Nanobody substitutions against a Sel1 repeat family protein from Jiella

The target is a Sel1 repeat family protein from Jiella, possibly a single domain of it: MDIQGFLASVENGGAYVEADLLVDLGMRAALGRDGGVDLVSAHMYFNLADRKGAAGAAVYRQDVAQQMTRAEIVQALKAARHWLSLH

The starting nanobody, numbered sequentially rather than by an antibody scheme: QVQLQESGGGLVQAGGSLRLSCAASGSILSLYNAGWYRQAPGKQRELVAAIMRLGITDYANSVKGRFTISRDNAANTVYLQMNSLKPEDTAVYYCNVPARKSDDPAREYWGQGTQVTVSS

Folding the sequences together gives this model.
Amino acid sequence: MDIQGFLASVENGGAYVEADLLVDLGMRAALGRDGGVDLVSAHMYFNLADRKGAAGAAVYRQDVAQQMTRAEIVQALKAARHWLSLH
Amino acid sequence: QVQLQESGGGLVQAGGSLRLSCAASGSILSLYNAGWYRQAPGKQRELVAAIMRLGITDYANSVKGRFTISRDNAANTVYLQMNSLKPEDTAVYYCNVPARKSDDPAREYWGQGTQVTVSS
């Protein structure tokens, strides 16, 4: 699931997203489980999971960040802020 | 420029084991996530196993407990150990490194594939 699919899912029916789900979504995005690697989404998911206290999420976020450009990291941070503004 | 080459495929009886290798030109595999995909005739290509740069792994449900992905960053190589092979594991196996987001068009890097055939 990409950033737009995640945001639409939260907006349409989910008021709560558990940290475990966010880690799983980040792993799927980082490892290409849903049709390709999406590091921007992975960073966003791990950032949000870390904010909710998921163990290991900060390490996963750092791992993907080292593979990303600065512009991609800015994009991921904007996506995380957008998600937080909806909740 | 990344060049990926798989090796280690072949014919094996059910219950047997194979170890696939993916070697890359340059040091690219130490810097990025990598994965193994497979495609059987008439089916869509599916992810088998993936490994993050720091060694975190994930697997398709159909191979959990039987397959192990690993990496040797000094050798710039990624491996897939396949144990307890079943006829349904028969496929061409591909190594993959994700495309950089800045590419236009975005390009993933793929090897040519190695055939794995598991007979009953």

Every structure and outcome here comes from computational prediction, and none has been measured in an assay.

Trial 1 changes the binder's P to T at position 98, in CDR3. The starting design, which serves as the current lead, has no reliable placement on the target, so the proline has no known partners. Predicted affinity is lower. The variant is also unplaced, leaving no contacts to explain the drop.

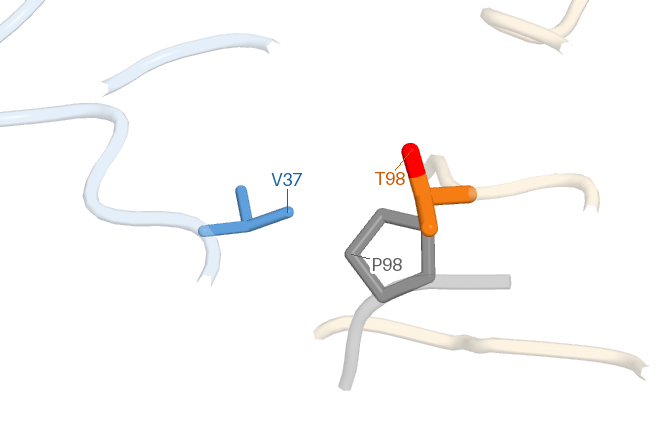
P to T at position 98 near target V37, with the old side chain in gray, the new one in orange and the target in blue. Dashes in these pictures mark polar contacts in a single prediction; only those that persist from model to model count as bonds in the text.

Trial 2 combines L to W at position 54 in CDR2 with P to E at position 98, neither of which has defined contacts. The pair lowers predicted affinity. With the binding mode still uncertain, the effects of the bulky ring and the added charge cannot be separated.

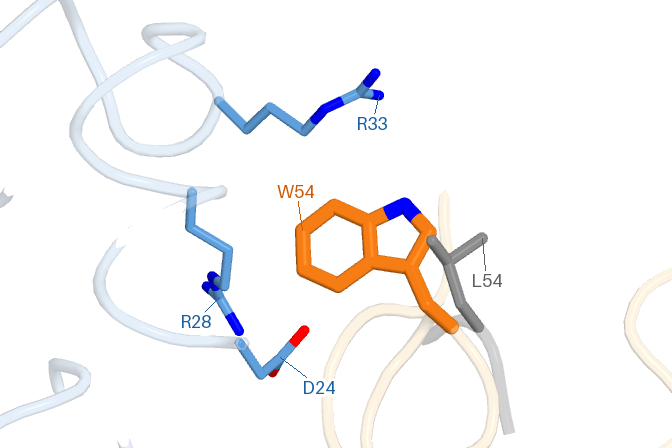
L to W at position 54 with target D24, R28 and R33, the old binder overlaid on the new pose.

Trial 3 makes N to S at position 33 in CDR1 and I to V at position 56 in CDR2, again with no established partners. Predicted affinity comes out lower. Both substitutions shorten a side chain, but no dependable complex shows whether that matters.

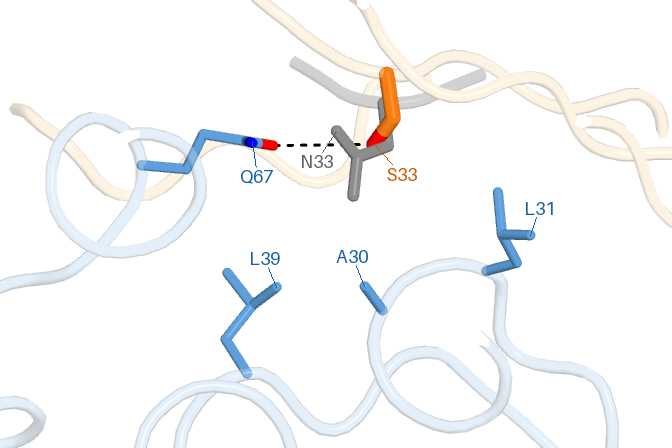
N to S at position 33 with target A30, L31, L39 and Q67.

Trial 4 alters two CDR2 residues without assigned contacts, I to F at position 56 and Y to F at position 59. Predicted affinity is about the same, and the current lead stays. Binder F56 now rests against target Y60 and binder F59 grazes target R33, although these contacts bring no evident gain.

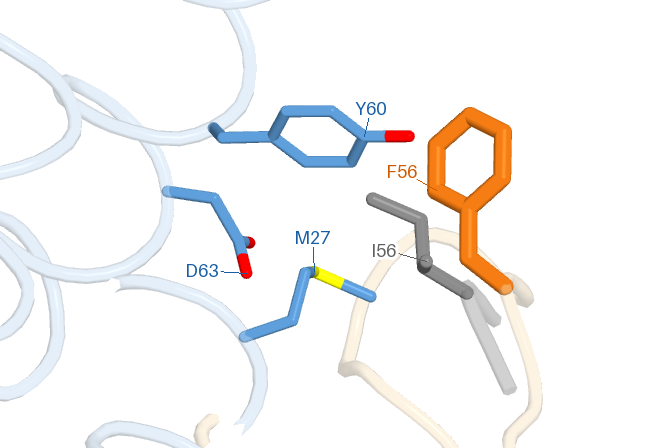
I to F at position 56 with target M27, Y60 and D63.

Trial 5 pairs Y to I at position 32 in CDR1 with T to V at position 57 in CDR2, whose partners are likewise unknown. There is little change in predicted affinity, and neither is kept. Both remove a hydroxyl group, and the nanobody's placement remains unresolved.

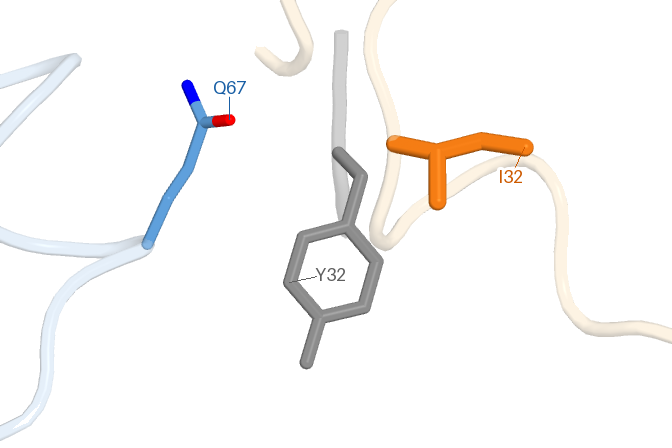
Y to I at position 32 with target Q67.

Trial 6 makes M to K at position 52 and L to R at position 54, replacing two hydrophobic CDR2 residues that have no defined contacts. The result is lower predicted affinity. The loop may be better served by greasy side chains than by positive charges, but no trustworthy pose supports that inference.

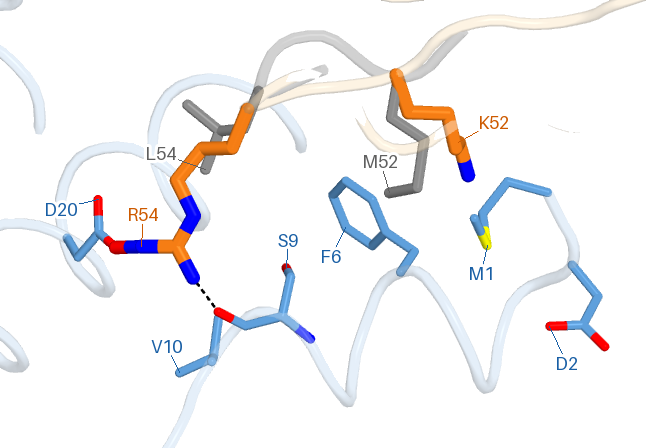
M to K at position 52 and L to R at position 54 with target M1, D2, F6, S9, V10 and D20, the old binder overlaid on the new pose.

Trial 7 tests L to P at position 31 in CDR1 with M to L at position 52, neither yet located on the target. Predicted affinity is lower than the current lead's. Proline restricts the backbone and leucine is less flexible than methionine, but the variant is too poorly placed to implicate either.

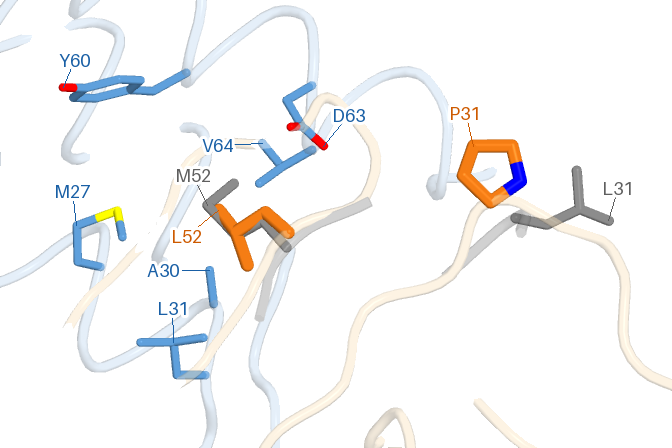
L to P at position 31 and M to L at position 52 with target M27, A30, L31, Y60, D63 and V64.

Trial 8 makes L to K at position 31 and K to F at position 101 in CDR3, both without known partners. Predicted affinity is higher, and both substitutions enter the current lead, which now has a defined pose. Binder K31 only brushes target Q67 and binder F101 has no consistent contact. The benefit may be indirect, perhaps through loop shape, and cannot be assigned to either one.

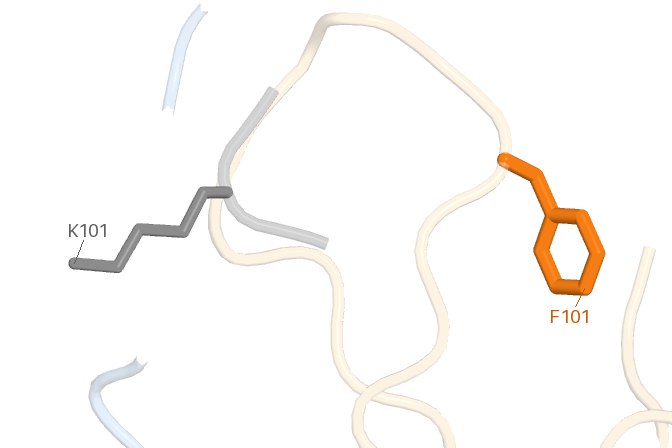
K to F at position 101, the old binder overlaid on the new pose, with no target residue close enough to draw.

Trial 9 changes N to T at position 33. In the current lead, this asparagine hydrogen-bonds to the backbone of target A30 and makes two hydrogen bonds with target Q67, one through its own backbone. Predicted affinity is lower with threonine. The pose becomes uncertain again, suggesting that the asparagine's bonds help hold this arrangement.

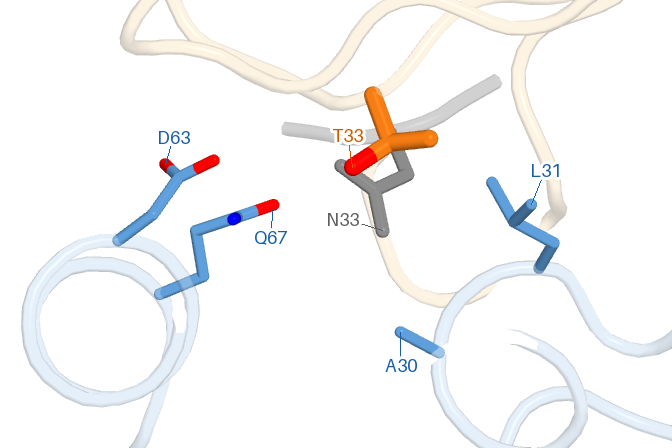
N to T at position 33 with target A30, L31, D63 and Q67.

Trial 10 repeats N to T at position 33 and adds R to V at position 53 in CDR2. Binder N33 has the bonds just described, while binder R53 lies against target D63, forms a salt bridge with it and hydrogen-bonds to target Q66. Together the substitutions give higher predicted affinity, and both are carried forward.

The pose shifts. Binder T33 packs against target L31 and bonds to Q67, and binder V53 sits against target Q66 and Q67 with its backbone bonded to D63. Target D63 also gains a backbone bond from binder L54 and packing from binder I56. Binder Y32 loses its contact with target Q67, and binder R100 its salt bridge with target E72. Since threonine alone lowers predicted affinity, valine makes the difference in this background, probably because a compact side chain lets the CDR2 backbone settle against the target helix.

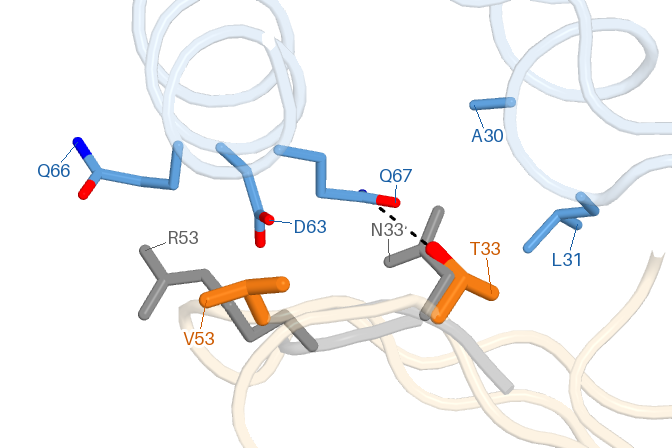
R to V at position 53 and N to T at position 33 with target A30, L31, D63, Q66 and Q67.

Trial 11 makes V to E at position 53 and I to L at position 56. The valine contacts target D63, Q66 and Q67, and the isoleucine covers target V59, Y60 and D63. Predicted affinity is much lower, and the pose is no longer dependable. Glutamate beside the acidic target D63 is a plausible cause, though leucine's different branching may also fit poorly.

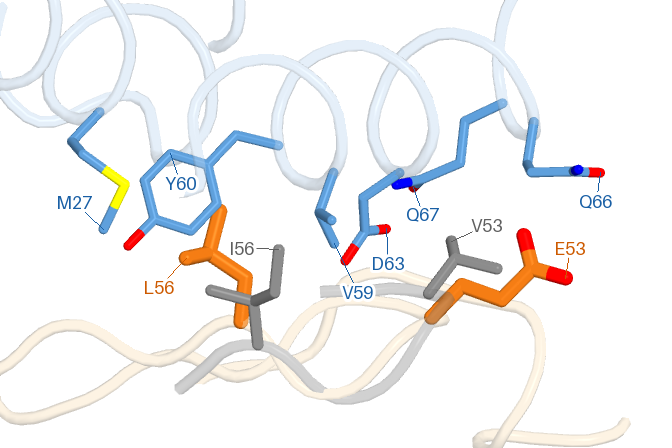
V to E at position 53 and I to L at position 56 with target M27, V59, Y60, D63, Q66 and Q67.

Trial 12 combines M to Y at position 52 with I to H at position 56. The methionine nestles among target M27, A30, D63 and V64, while the isoleucine lies on target V59, Y60 and D63. The variant has far lower predicted affinity and no settled placement. Rigid, partly polar rings may suit this largely hydrophobic surface poorly, but either substitution could be responsible.

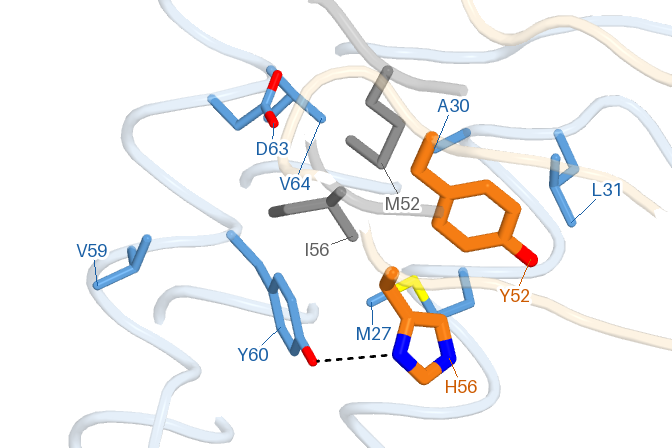
M to Y at position 52 and I to H at position 56 with target M27, A30, L31, V59, Y60, D63 and V64.

Trial 13 changes A to V at position 106, a CDR3 residue with no persistent target contact. Predicted affinity is higher, so valine joins the current lead. It makes no lasting contact either, but its surroundings rearrange. Binder R100 leaves target V37, bonds to the backbone of Q67 and regains the salt bridge with E72. Binder Y32 returns to target Q67, while binder L54 and F101 lose packing against target Q66 and G35, respectively. The branched side chain may favor a more useful CDR3 conformation.

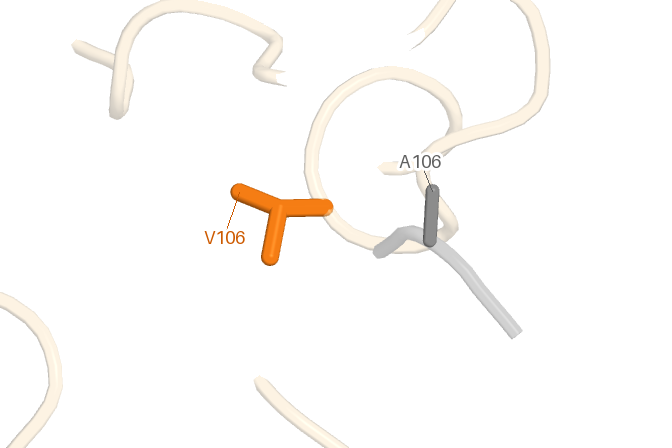
A to V at position 106, the old binder overlaid on the new pose, with no target residue close enough to draw.

Trial 14 makes I to F at position 56 and D to G at position 58 in CDR2. The isoleucine still covers target V59, Y60 and D63, and the aspartate touches target M27 and L31 and forms a salt bridge with R33. Predicted affinity is sharply lower, with no reliable pose. Glycine removes the side chain and loosens the backbone, which could explain the loss. Phenylalanine may also contribute, since its appearance in the neutral trial 4 was in a different background.

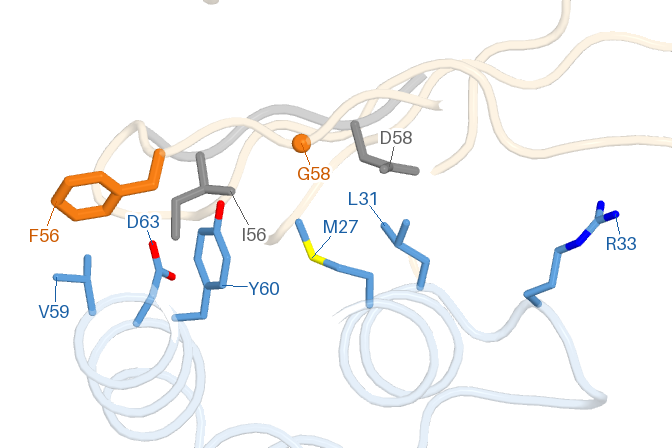
I to F at position 56 and D to G at position 58 with target M27, L31, R33, V59, Y60 and D63.

Trial 15 changes Y to D at position 32, where the tyrosine leans on target Q67. This single substitution makes predicted affinity much lower. Aspartate hardly reaches Q67, and binder T33 loses its backbone bond to that residue. Binder L54 also trades packing on target Q62 for Q66. The ring probably helps hold CDR1 in position in a way a small charged group cannot.

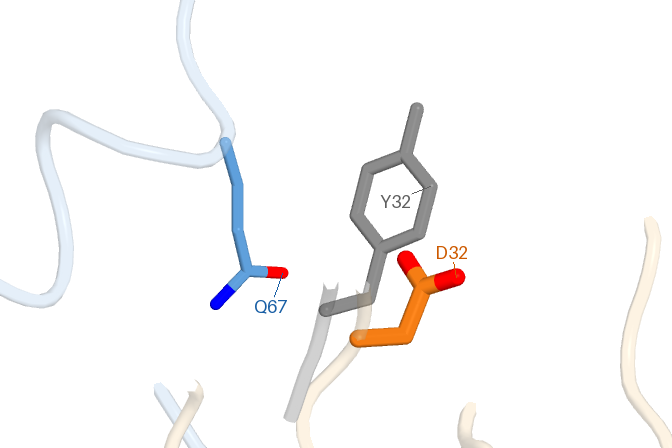
Y to D at position 32 with target Q67.

Trial 16 pairs Y to L at position 32 with Y to Q at position 59. The first tyrosine rests on target Q67, and the second just reaches target R33. Predicted affinity is again far lower. Leucine keeps the packing on Q67, yet binder T33 loses the same backbone bond and binder L54 again leaves target Q62. The repeated pattern suggests that hydrophobicity alone is insufficient at position 32, although binder Q59, now without a consistent contact, may share the blame.

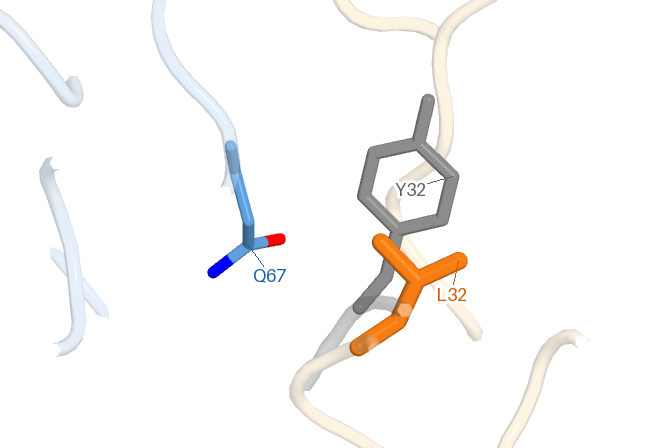
Y to L at position 32 with target Q67.

Trial 17 makes D to Y at position 58 and F to P at position 101. The aspartate contacts target M27 and L31 and pairs with R33, while the phenylalanine has no stable partner. The outcome is lower predicted affinity. Binder Y58 keeps target M27 and hydrogen-bonds to D24, but gives up L31 and the salt bridge. Added packing by binder T33, M52 and V106 does not compensate. The lost charge pair may matter, as may a proline reshaping CDR3 without itself engaging the target.

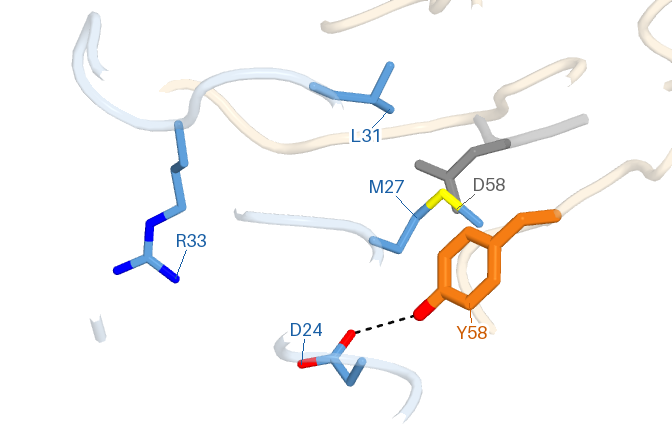
D to Y at position 58 with target D24, M27, L31 and R33.

Trial 18 tests D to E at position 58 with R to K at position 107 in CDR3. The aspartate has the same contacts with target M27, L31 and R33, and the arginine has no lasting ones. Although both charges are preserved, predicted affinity is lower. Glutamate keeps the packing but loses the salt bridge, so side-chain length may matter here. Binder K107 stays off the target, yet binder R100 and F101 pick up contacts with target V37 and binder Y32 leaves target Q67, so the cause is not isolated.

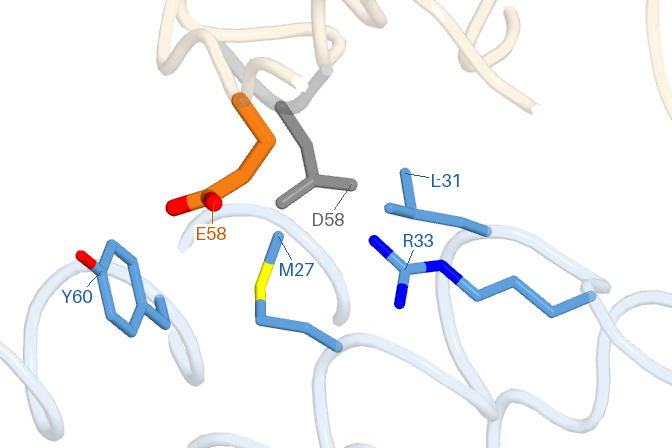
D to E at position 58 with target M27, L31, R33 and Y60.

Trial 19 makes P to I at position 98 and E to I at position 108, both in CDR3. The proline only skims target L31 and V37, and the glutamate has no regular contact. Predicted affinity is much higher, and both substitutions pass into the current lead.

Binder I98 packs against target L31 and V37 and bonds to Q67 through its backbone, while binder I108 also covers target V37. Binder K31 now engages target Q66 and Q67, as binder Y32 loses its packing and T33 its bonds to Q67. The isoleucines probably bury a hydrophobic patch that was poorly covered, though their separate contributions are unknown. Threonine and glutamate at position 98 gave no benefit in the starting background, which is consistent with a preference for a nonpolar side chain rather than simply the removal of proline.

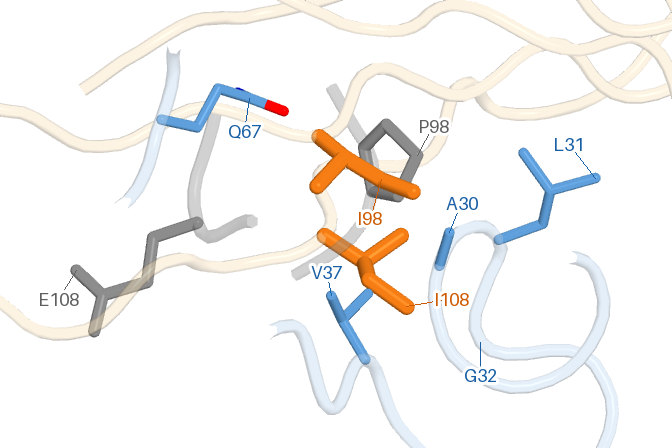
P to I at position 98 and E to I at position 108 with target A30, L31, G32, V37 and Q67.

The best design overall comes from trial 19, with a confidently modelled interface and far higher predicted affinity than the start. It carries K31, T33, V53, I98, F101, V106 and I108: QVQLQESGGGLVQAGGSLRLSCAASGSILSKYTAGWYRQAPGKQRELVAAIMVLGITDYANSVKGRFTISRDNAANTVYLQMNSLKPEDTAVYYCNVIARFSDDPVRIYWGQGTQVTVSS

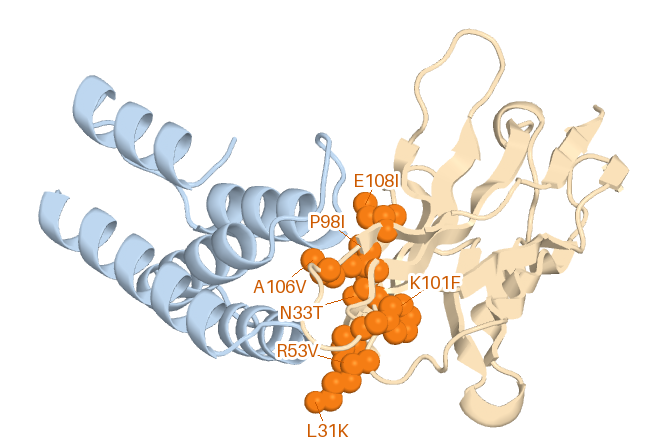
The whole final complex, with the target in pale blue, the binder in pale orange and side chains that differ from the start as orange spheres.

The predictions favor hydrophobic coverage of target L31, V37 and L39. Binder I98, V106 and I108 supply it from CDR3, joined on target L31 by framework L47 and CDR2 A50, while framework Y37 bonds to that residue's backbone. In CDR2, they favor flexible M52 against target M27 and D63, compact V53, and aliphatic L54 and I56 along the helix from target V59 to Q66. Aspartate remains the preferred residue at binder position 58, although in the best design it packs against target M27 without the salt bridge to R33.

The favored polar contacts rely heavily on the binder's backbone, with V53 and L54 bonding to target D63, and K31 and I98 to target Q67. Binder K31 also bonds to target Q66, and binder R100 pairs with target E72. The predictions argue for keeping tyrosine at binder position 32, even though its direct contact is gone, and especially against aspartate there. They also discourage charges at binder positions 52 to 54, rings at 52 and 56, and replacements for D58, with the caution that most of this evidence comes from paired substitutions.